Side-chain replacements in a nanobody against a Duncaniella protein

The target is a nucleotidyltransferase domain-containing protein from Duncaniella.

Target sequence: MDTINVINLIIREASRLLPKGAKVILFGSRARGTAQENSDWDILILLNKEKRTVEDLDDYGFPFRQLGWDINQEINPIVSTFRDMASGKHSNPLYYNIANEGITIWG

Starting nanobody, numbered sequentially along the chain: QVQLVESGGGLVQAGDSLRLSCAASGRNFNAYFAGWFRQAPGKERERVASIRWSSGITDYADSVKGRFTISRDNAKRTLYLQMNTLKPEDTAVYYCAATDETLKEYWGQGTQVTVSS

Predicted structure:
């Protein structure tokens, strides 16, 4: 399955599931342009709320994991909030890398 | 470190039942999602069943609906797959998978299920 098809499937799932104000950011090797055929799809899902809950993992993270399983692609979703990313971008290596290389693909 | 270990596989005849178990080794692993997968020789791995850990909502591949049941025991931190009315096409290595609260994925080593005609 080619890169454009996978991105389009992620975007479709985001449109079906995510609440207004959310954002999906592609990061990692797929965003850097260094990906190989079997490289993971790393995505950050940002919610417009104060704190992430267990229900948020079920509702907004799990469907992307299941999408990856169903299309035989490794999709690694991370669910967070705009607040957490803003507060951790200078001290959290993950958020620092996403700020430098992330590509907003939805929202 | 979290390790998932499957058990309960074996050789059975068509029409038989088997119950697979998946246990997490290590400390206090909180699974937020869990599933069973299988891979037959020369085929890609496919999802058989999944269960959302917090809600208990289940989902099944069409090929096993009505025959297989996924369940969990939170006290024992154990995932189960009850497989009824087994068919030769169910022959595969069966894997369990789970995620933690960051959606990081953990996989077992697999258990062989062989269904003879």
């Amino acid at each position: 399955m080619d890169t454009i098809n996978v991105i389009n499937l992620i975007i479709r799932e985001a449109s079906r599931l995510l609440p207004k104000g959310a954002k999906v950011i592609l990061f990692g090797s797929r965003a850097r342009g260094t990906a190989q055929e079997n490289s993971d799809w790393d995505i950050l899902i940002l919610l417009n709320k104060e704190k992430r809950t267990v229900e948020d993992l079920d509702d907004y993270g799990f469907p992307f994991r299941q999408l990856g399983w169903d299309i035989n692609q490794e999709i690694n979703p991370i669910v967070s909030t705009f607040r957490d990313m803003a507060s951790g971008k200078h001290s959290n290596p993950l958020y620092y890398n996403i700020a430098n290389e992330g590509i907003t693909i939805w929202g | 470190q979290v390790q998932l270990v499957e058990s309960g596989g074996g050789l059975v005849q068509a029409g038989d039942s088997l119950r697979l178990s998946c246990a997490a080794s290590g400390r206090n692993f909180n699974a937020y999602f869990a599933g069973w997968f299988r891979q037959a020789p020369g085929k890609e791995r496919e999802r058989v069943a999944s269960i959302r850990w917090s809600s208990g909502i289940t989902d099944y591949a069409d090929s096993v609906k009505g025959r297989f049941t996924i369940s969990r025991d939170n006290a024992k931190r154990t995932l189960y797959l009850q497989m009824n009315t087994l068919k030769p096409e169910d022959t595969a290595v069966y894997y369990c998978a789970a995620t933690d609260e960051t959606l990081k994925e953990y996989w077992g080593q697999g258990t062989q299920v062989t269904v003879s005609s």

All the structures and binding outcomes we discuss are computed predictions, not measurements.

1. We begin with S55T in the binder's CDR2, where the serine only grazes the target's D58. This design is predicted to bind more weakly than our reference, the starting nanobody. It cannot be placed reliably on the target, so we have no contacts to explain the loss.

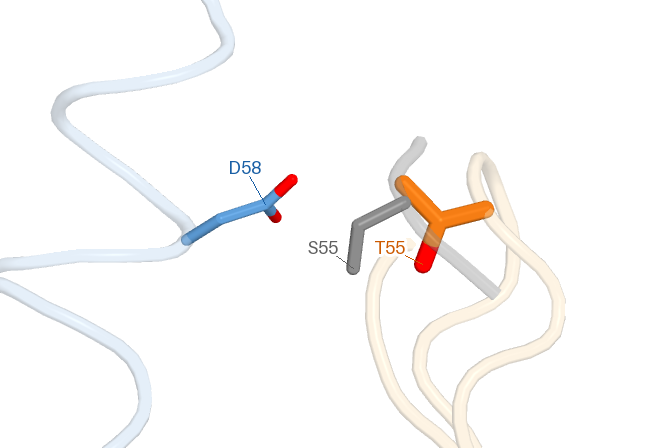
S55T beside target D58, with the old side chain in gray, the new one in orange and target residues in blue. Throughout, dashed lines are the polar contacts of just the one model drawn; the discussion ignores those that don't recur across predictions.

2. S55M puts a long, flexible side chain at that same spot near target D58. Of the two, the reference and this design, the better predicted binder is the reference. Again the pose is uncertain. Both replacements are larger than serine, so perhaps this position prefers something small.

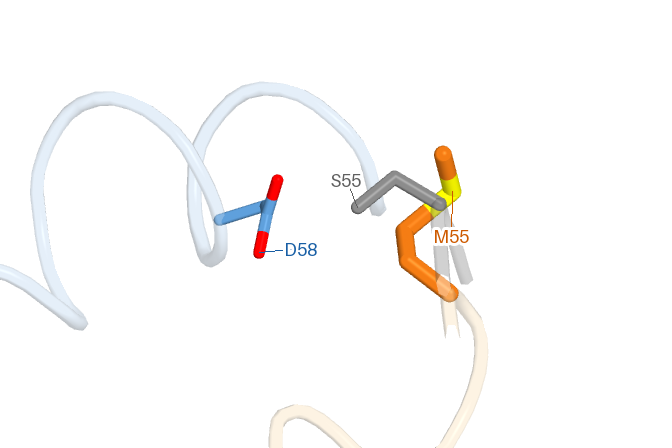
S55M beside target D58.

3. Now take F33L/R52F/E101L/L103M. In CDR1, F33 rests on target F62 and W69. In CDR2, R52 meets target D58 and F62, hydrogen bonding to the backbone of D58. In CDR3, E101 skims the target, while L103 lies against its L57, G61 and P77 and makes a backbone hydrogen bond to its R65. Under these replacements, predicted affinity goes down. With four changes and no dependable pose, we cannot assign blame.

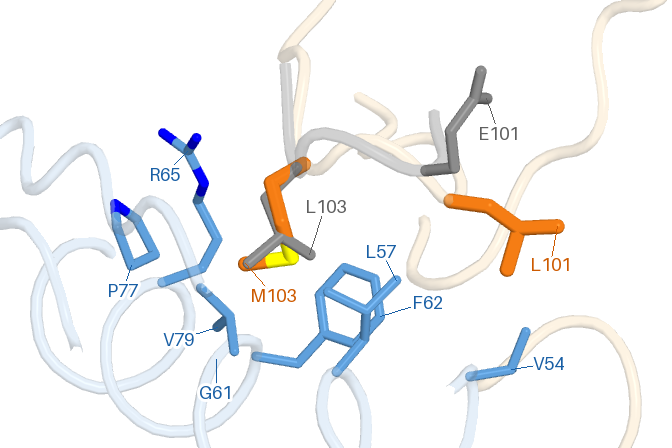
L103M and E101L with target V54, L57, G61, F62, R65 and P77.

4. F33L/R52L/S54R/L103M revisits three of those positions and replaces S54, which hydrogen bonds to target D58. The modelled hold on the target is about unchanged, so the reference stays. L33 reaches target R65 and Q66 as well as F62 and W69, and M103 keeps the backbone bond. But L52 hardly reaches target F62, and R54 lies on target V54. Both hydrogen bonds to D58 are gone, so gains and losses may cancel.

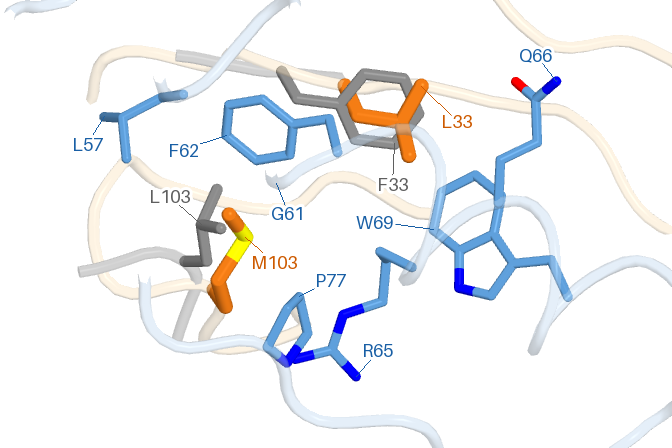
L103M and F33L with target G61, F62, R65, Q66, W69 and P77.

5. Y32R/F33L/S54R/L103M leaves binder R52 alone and instead replaces Y32, a CDR1 residue resting on target V54. This design is predicted to bind more strongly, and it becomes the reference. R32 and R54 both form salt bridges with target D58, while L33 lies against target R65, Q66 and W69. Pairing positive charges with that acidic residue plausibly helps, although no single replacement is isolated here.

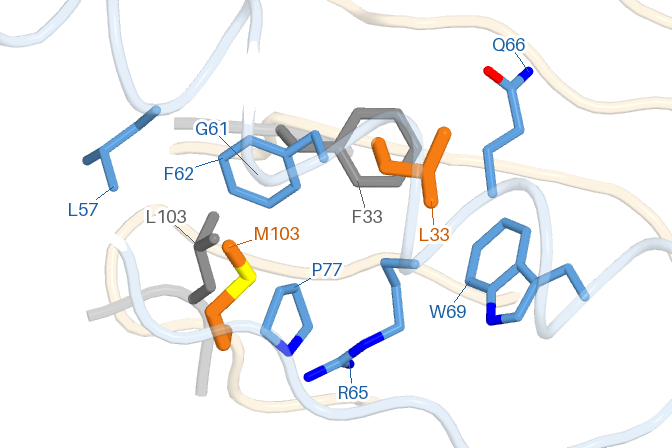
L103M and F33L with target G61, F62, R65, Q66, W69 and P77.

6. Next comes R32Y/M103V. R32 pairs with target D58 and touches F62, while M103 covers target G61, F62 and P77. The better predicted binder is the reference, by a wide margin. No reliable pose emerges. Losing the salt bridge could be costly, and so could shortening methionine to a branched valine, but we cannot separate the two.

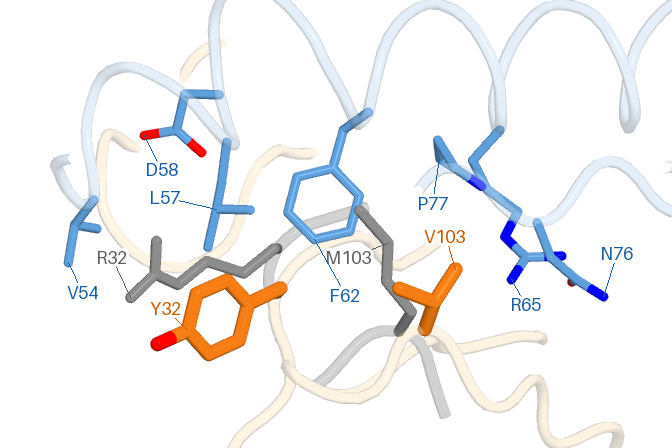
M103V and R32Y with target L57, D58, F62, R65 and P77.

7. Consider D59E/T99I. The binder's D59, in CDR2, sits near the similarly negative target D70, and T99, in CDR3, touches target F62. Predicted affinity goes up sharply, and we carry both replacements forward. I99 now spans target F62, R65 and W69, and E59 reaches target Q66. Isoleucine probably suits the two aromatic rings on this helix, though the longer glutamate may contribute too.

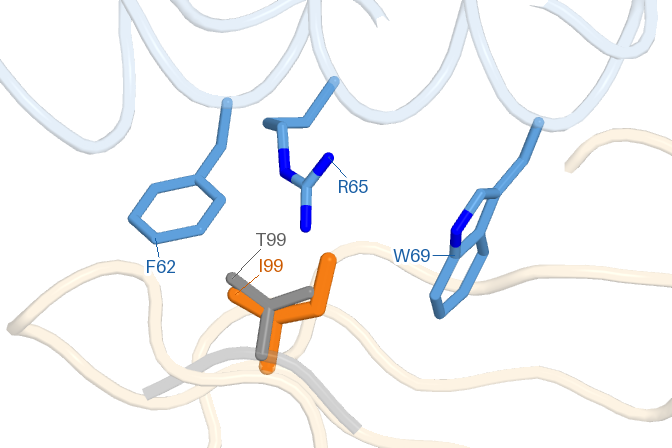
T99I with target F62, R65 and W69.

8. Here is R52L on its own. In the reference, this arginine lies against target P63 and Q66 and hydrogen bonds to Q66. The modelled hold is stronger, giving us a new reference. Leucine gives up the hydrogen bond but touches target F62 along with P63 and Q66. A compact hydrophobic side chain seems to suit that patch. Notice that the same leucine hardly made contact in design 4, so its surroundings appear to matter.

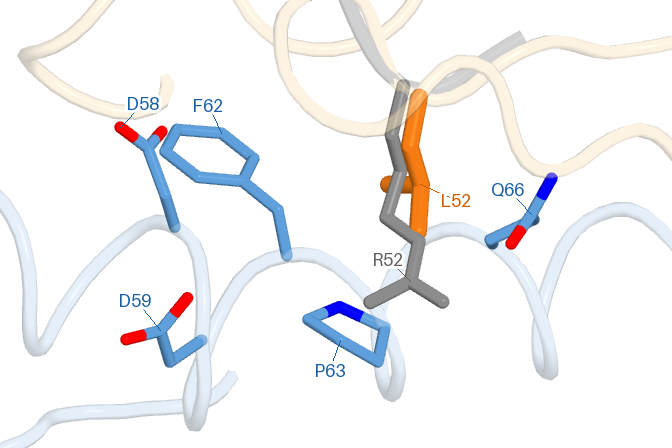
R52L with target D58, D59, F62, P63 and Q66.

9. S50K/R54A/I57T/T58N changes four CDR2 residues. S50 hydrogen bonds to target Q66 and touches W69, and R54 pairs with target D58. I57 makes a backbone hydrogen bond to Q66, which T58 just brushes. This design is predicted to bind far more weakly than the reference. K50 gains a salt bridge to target D70, but the other three new residues make no lasting contact. One new charge pair apparently cannot repay those losses.

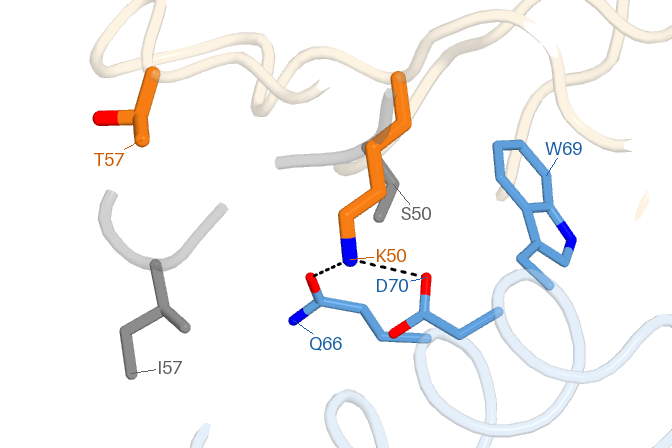
S50K and I57T with target Q66, W69 and D70.

10. E59D shortens the binder's glutamate, which lies against target Q66 and D70. Neither design is clearly the better predicted binder, so we keep E59. Aspartate loses the Q66 contact and stays near the negative charge of D70. This reversal suggests that T99I supplies most of the gain in design 7.

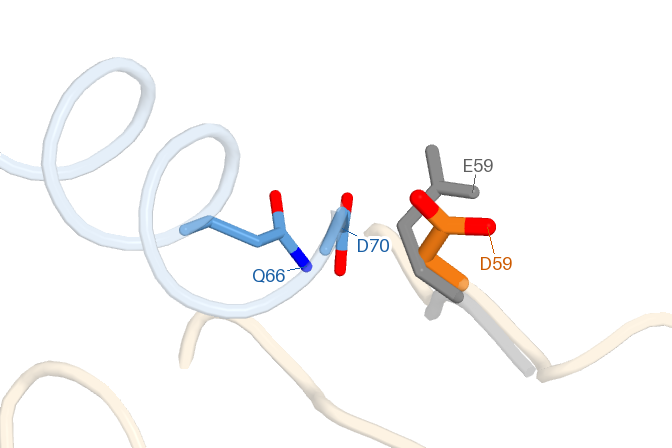
E59D with target Q66 and D70.

11. Now we have A34M/L52Y/S55T/E59D. A34, in CDR1, grazes target W69, and S55 has no stable contact. L52 covers target F62, P63 and Q66, and E59 meets target Q66 and D70. Computed affinity goes down steeply. Y52 keeps only F62, while M34 and T55 add no contacts. Since E59D alone is about neutral, the bulky tyrosine is a reasonable suspect, but S55T also does poorly in design 1 and A34M is untested alone.

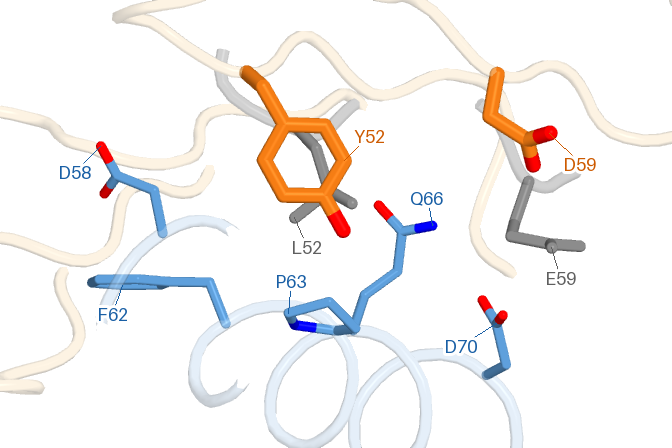
L52Y and E59D with target F62, P63, Q66 and D70.

12. In W53K/I57R/E101M, we replace W53, which has no stable contact, I57, with its backbone bond to target Q66, and E101, which skims target L57 and F62. The predicted hold is stronger, and this becomes the reference. R57 keeps the backbone bond and adds a salt bridge to target E13, despite the target's positive R16 nearby. M101 settles on target V54 and L57, while K53 makes no persistent contact. The binder's R54 also shifts its salt bridge from target D58 to target D59. Both the added charge pair and the hydrophobic contact could help.

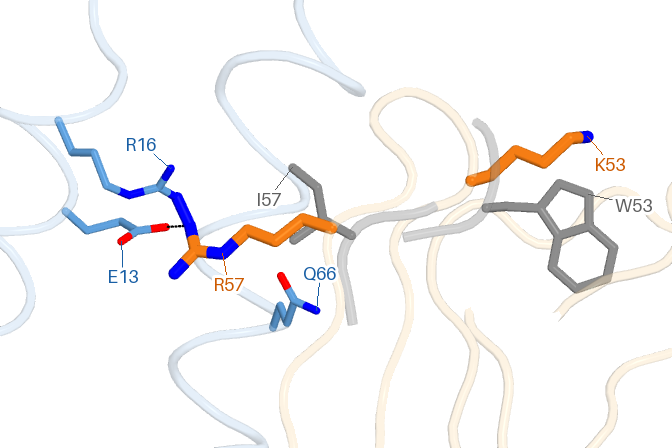
I57R and W53K with target E13, R16 and Q66.

13. R32N/S50Q/R57Q/E59S installs four neutral, polar residues. R32 and R57 pair with target D58 and E13 respectively, while S50 and E59 both contact target Q66. This design is expected to bind far more weakly than the reference. N32 hydrogen bonds to target D58 and Q50 to target D70, but Q57 disengages and S59 scarcely reaches D70. The new hydrogen bonds are probably poor substitutes for two salt bridges.

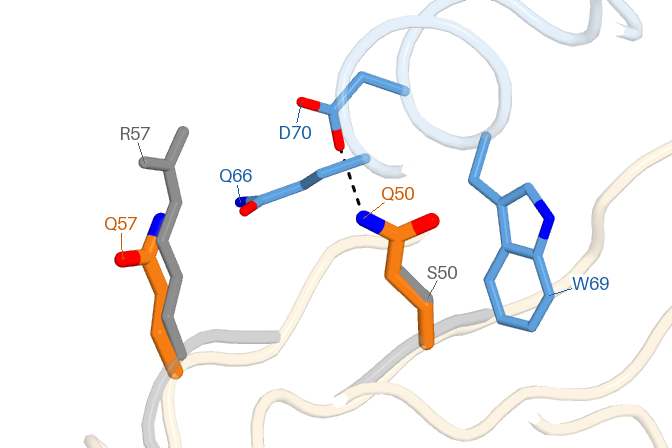
S50Q and R57Q with target Q66, W69 and D70, the old binder laid onto the new pose.

14. L52F puts an aromatic ring where leucine meets target F62, P63 and Q66. Of the two, the reference is by far the better predicted binder. Phenylalanine touches the same three residues, yet binder R57 loses its bonds to target E13 and Q66, and binder R54 loses packing against target D59. The larger ring may push the rest of CDR2 out of position.

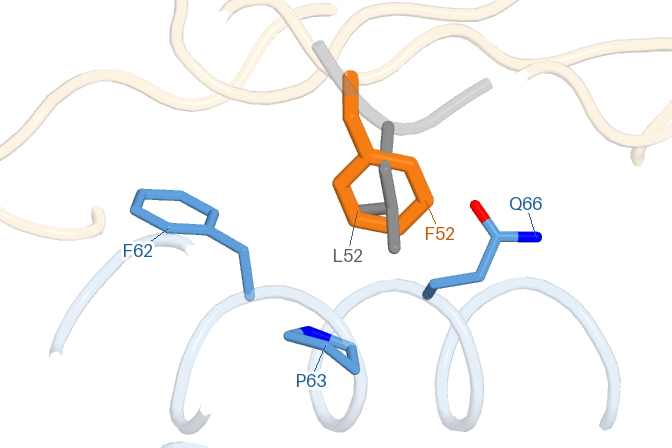
L52F with target F62, P63 and Q66.

15. With E59I/D100E, we change E59, which touches target Q66 near D70, and the CDR3 residue D100, which brushes target F62. Predicted affinity holds roughly steady, and the reference stays. I59 lies on Q66 and D70 without the charge repulsion, and E100 remains peripheral. Binder E105 loses its hydrogen bond to target W69, which might offset any benefit.

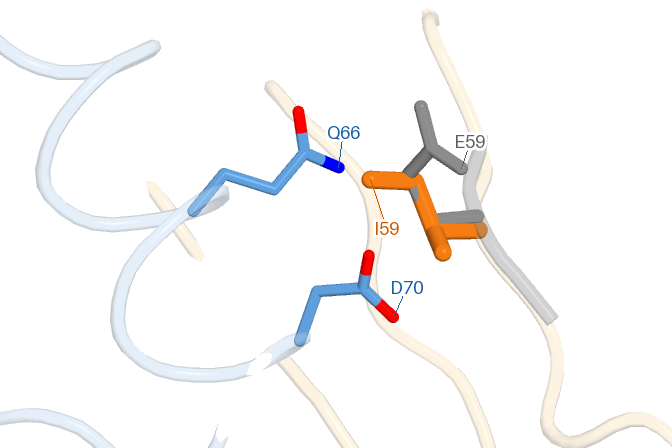
E59I with target Q66 and D70.

16. I51L replaces a CDR2 residue in only glancing contact with target Q66. The modelled hold is essentially unchanged, so we keep isoleucine. Leucine is just as marginal at the interface, which likely explains why this conservative swap matters so little.

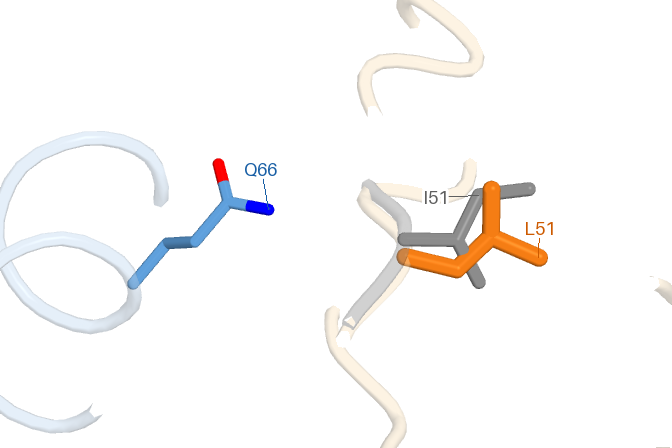
I51L beside target Q66.

17. Turn to L52T/R54A. L52 covers target F62, P63 and Q66, while R54 lies along the target's acidic E55, D58 and D59, forming a salt bridge with D59. This design is predicted to bind far more weakly than the reference. Its pose is too uncertain to read, but giving up both hydrophobic surface and a positive charge is a plausible cause.

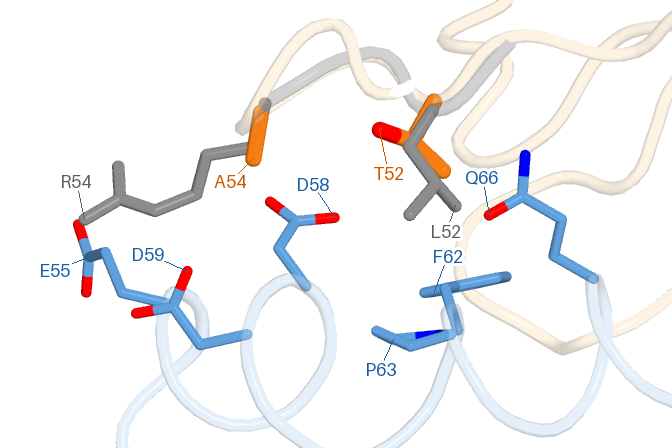
L52T and R54A with target E55, D58, D59, F62, P63 and Q66, the variant laid onto the earlier design's pose.

18. I99N brings a polar side chain to where isoleucine touches target F62, R65 and W69. Neither design comes out clearly ahead in predicted binding, and I99 stays. Asparagine retains the F62 contact and hydrogen bonds to R65, while binder E105 gains packing against W69. These contacts may compensate, so we should qualify our reading of design 7: position 99 need not be hydrophobic.

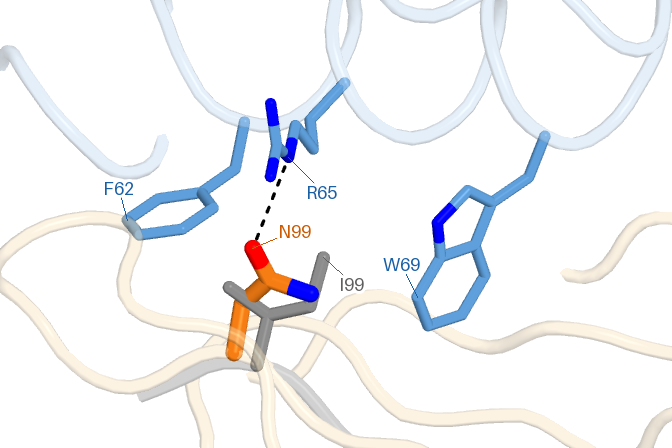
I99N with target F62, R65 and W69.

19. R54K exchanges one positive side chain for another beside target E55, D58 and D59. Computed affinity holds about steady, and we keep arginine. Lysine loses the E55 contact but preserves the salt bridge to target D59, suggesting that charge and reach matter more here than arginine's particular shape.

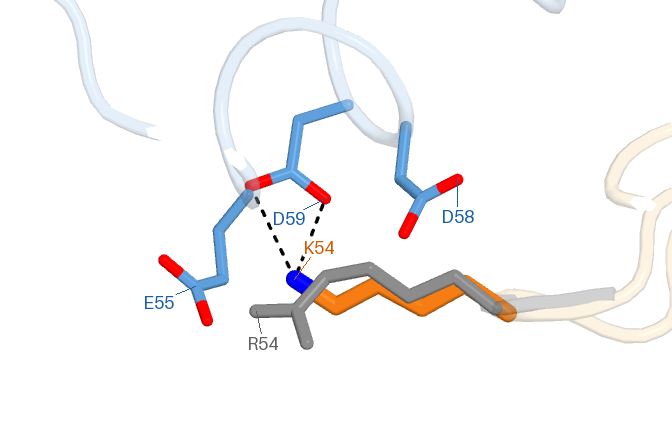
R54K with target E55, D58 and D59.

The best overall is design 12, which is predicted to bind far more strongly than the starting nanobody and has a confidently modelled interface. It carries Y32R/F33L/R52L/W53K/S54R/I57R/D59E/T99I/E101M/L103M.

Final sequence: QVQLVESGGGLVQAGDSLRLSCAASGRNFNARLAGWFRQAPGKERERVASILKRSGRTEYADSVKGRFTISRDNAKRTLYLQMNTLKPEDTAVYYCAAIDMTMKEYWGQGTQVTVSS

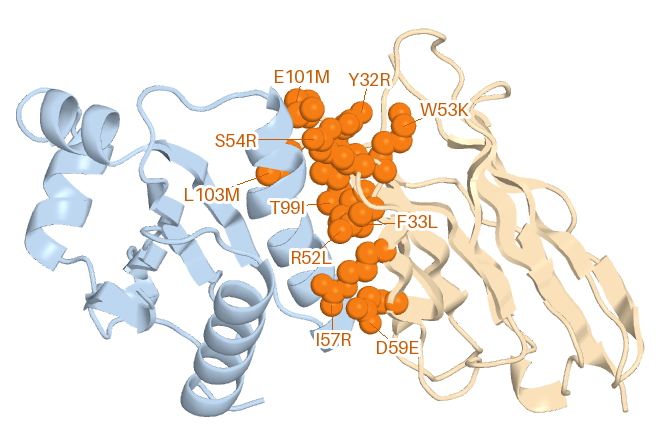
The final complex, with the target in pale blue, the binder in pale orange and side chains that differ from the start as orange spheres.

So what does this target want? The predictions favor covering its helical face at F62, P63, R65, Q66 and W69 with largely aliphatic side chains: the binder's L33, L52, I99 and M103, with M101 extending onto target V54 and L57. Leucine at 52 has the most direct support, while 99 also accepts a hydrogen-bonding asparagine. Binder F37 and S50 help enclose W69.

Around that center, the predictions favor complementary charges. Binder R32, R47, R54 and R57 pair with target D58, D70, D59 and E13 respectively, and binder E105 pairs with target R65. Lysine serves about as well at binder position 54, and binder position 59 tolerates several side chains.

The predictions argue against an aromatic ring at binder position 52 and, at least in the starting nanobody, against enlarging S55. They also discourage removing the positive charges at 32, 54 and 57: every design that does so fares far worse, though always with other replacements alongside.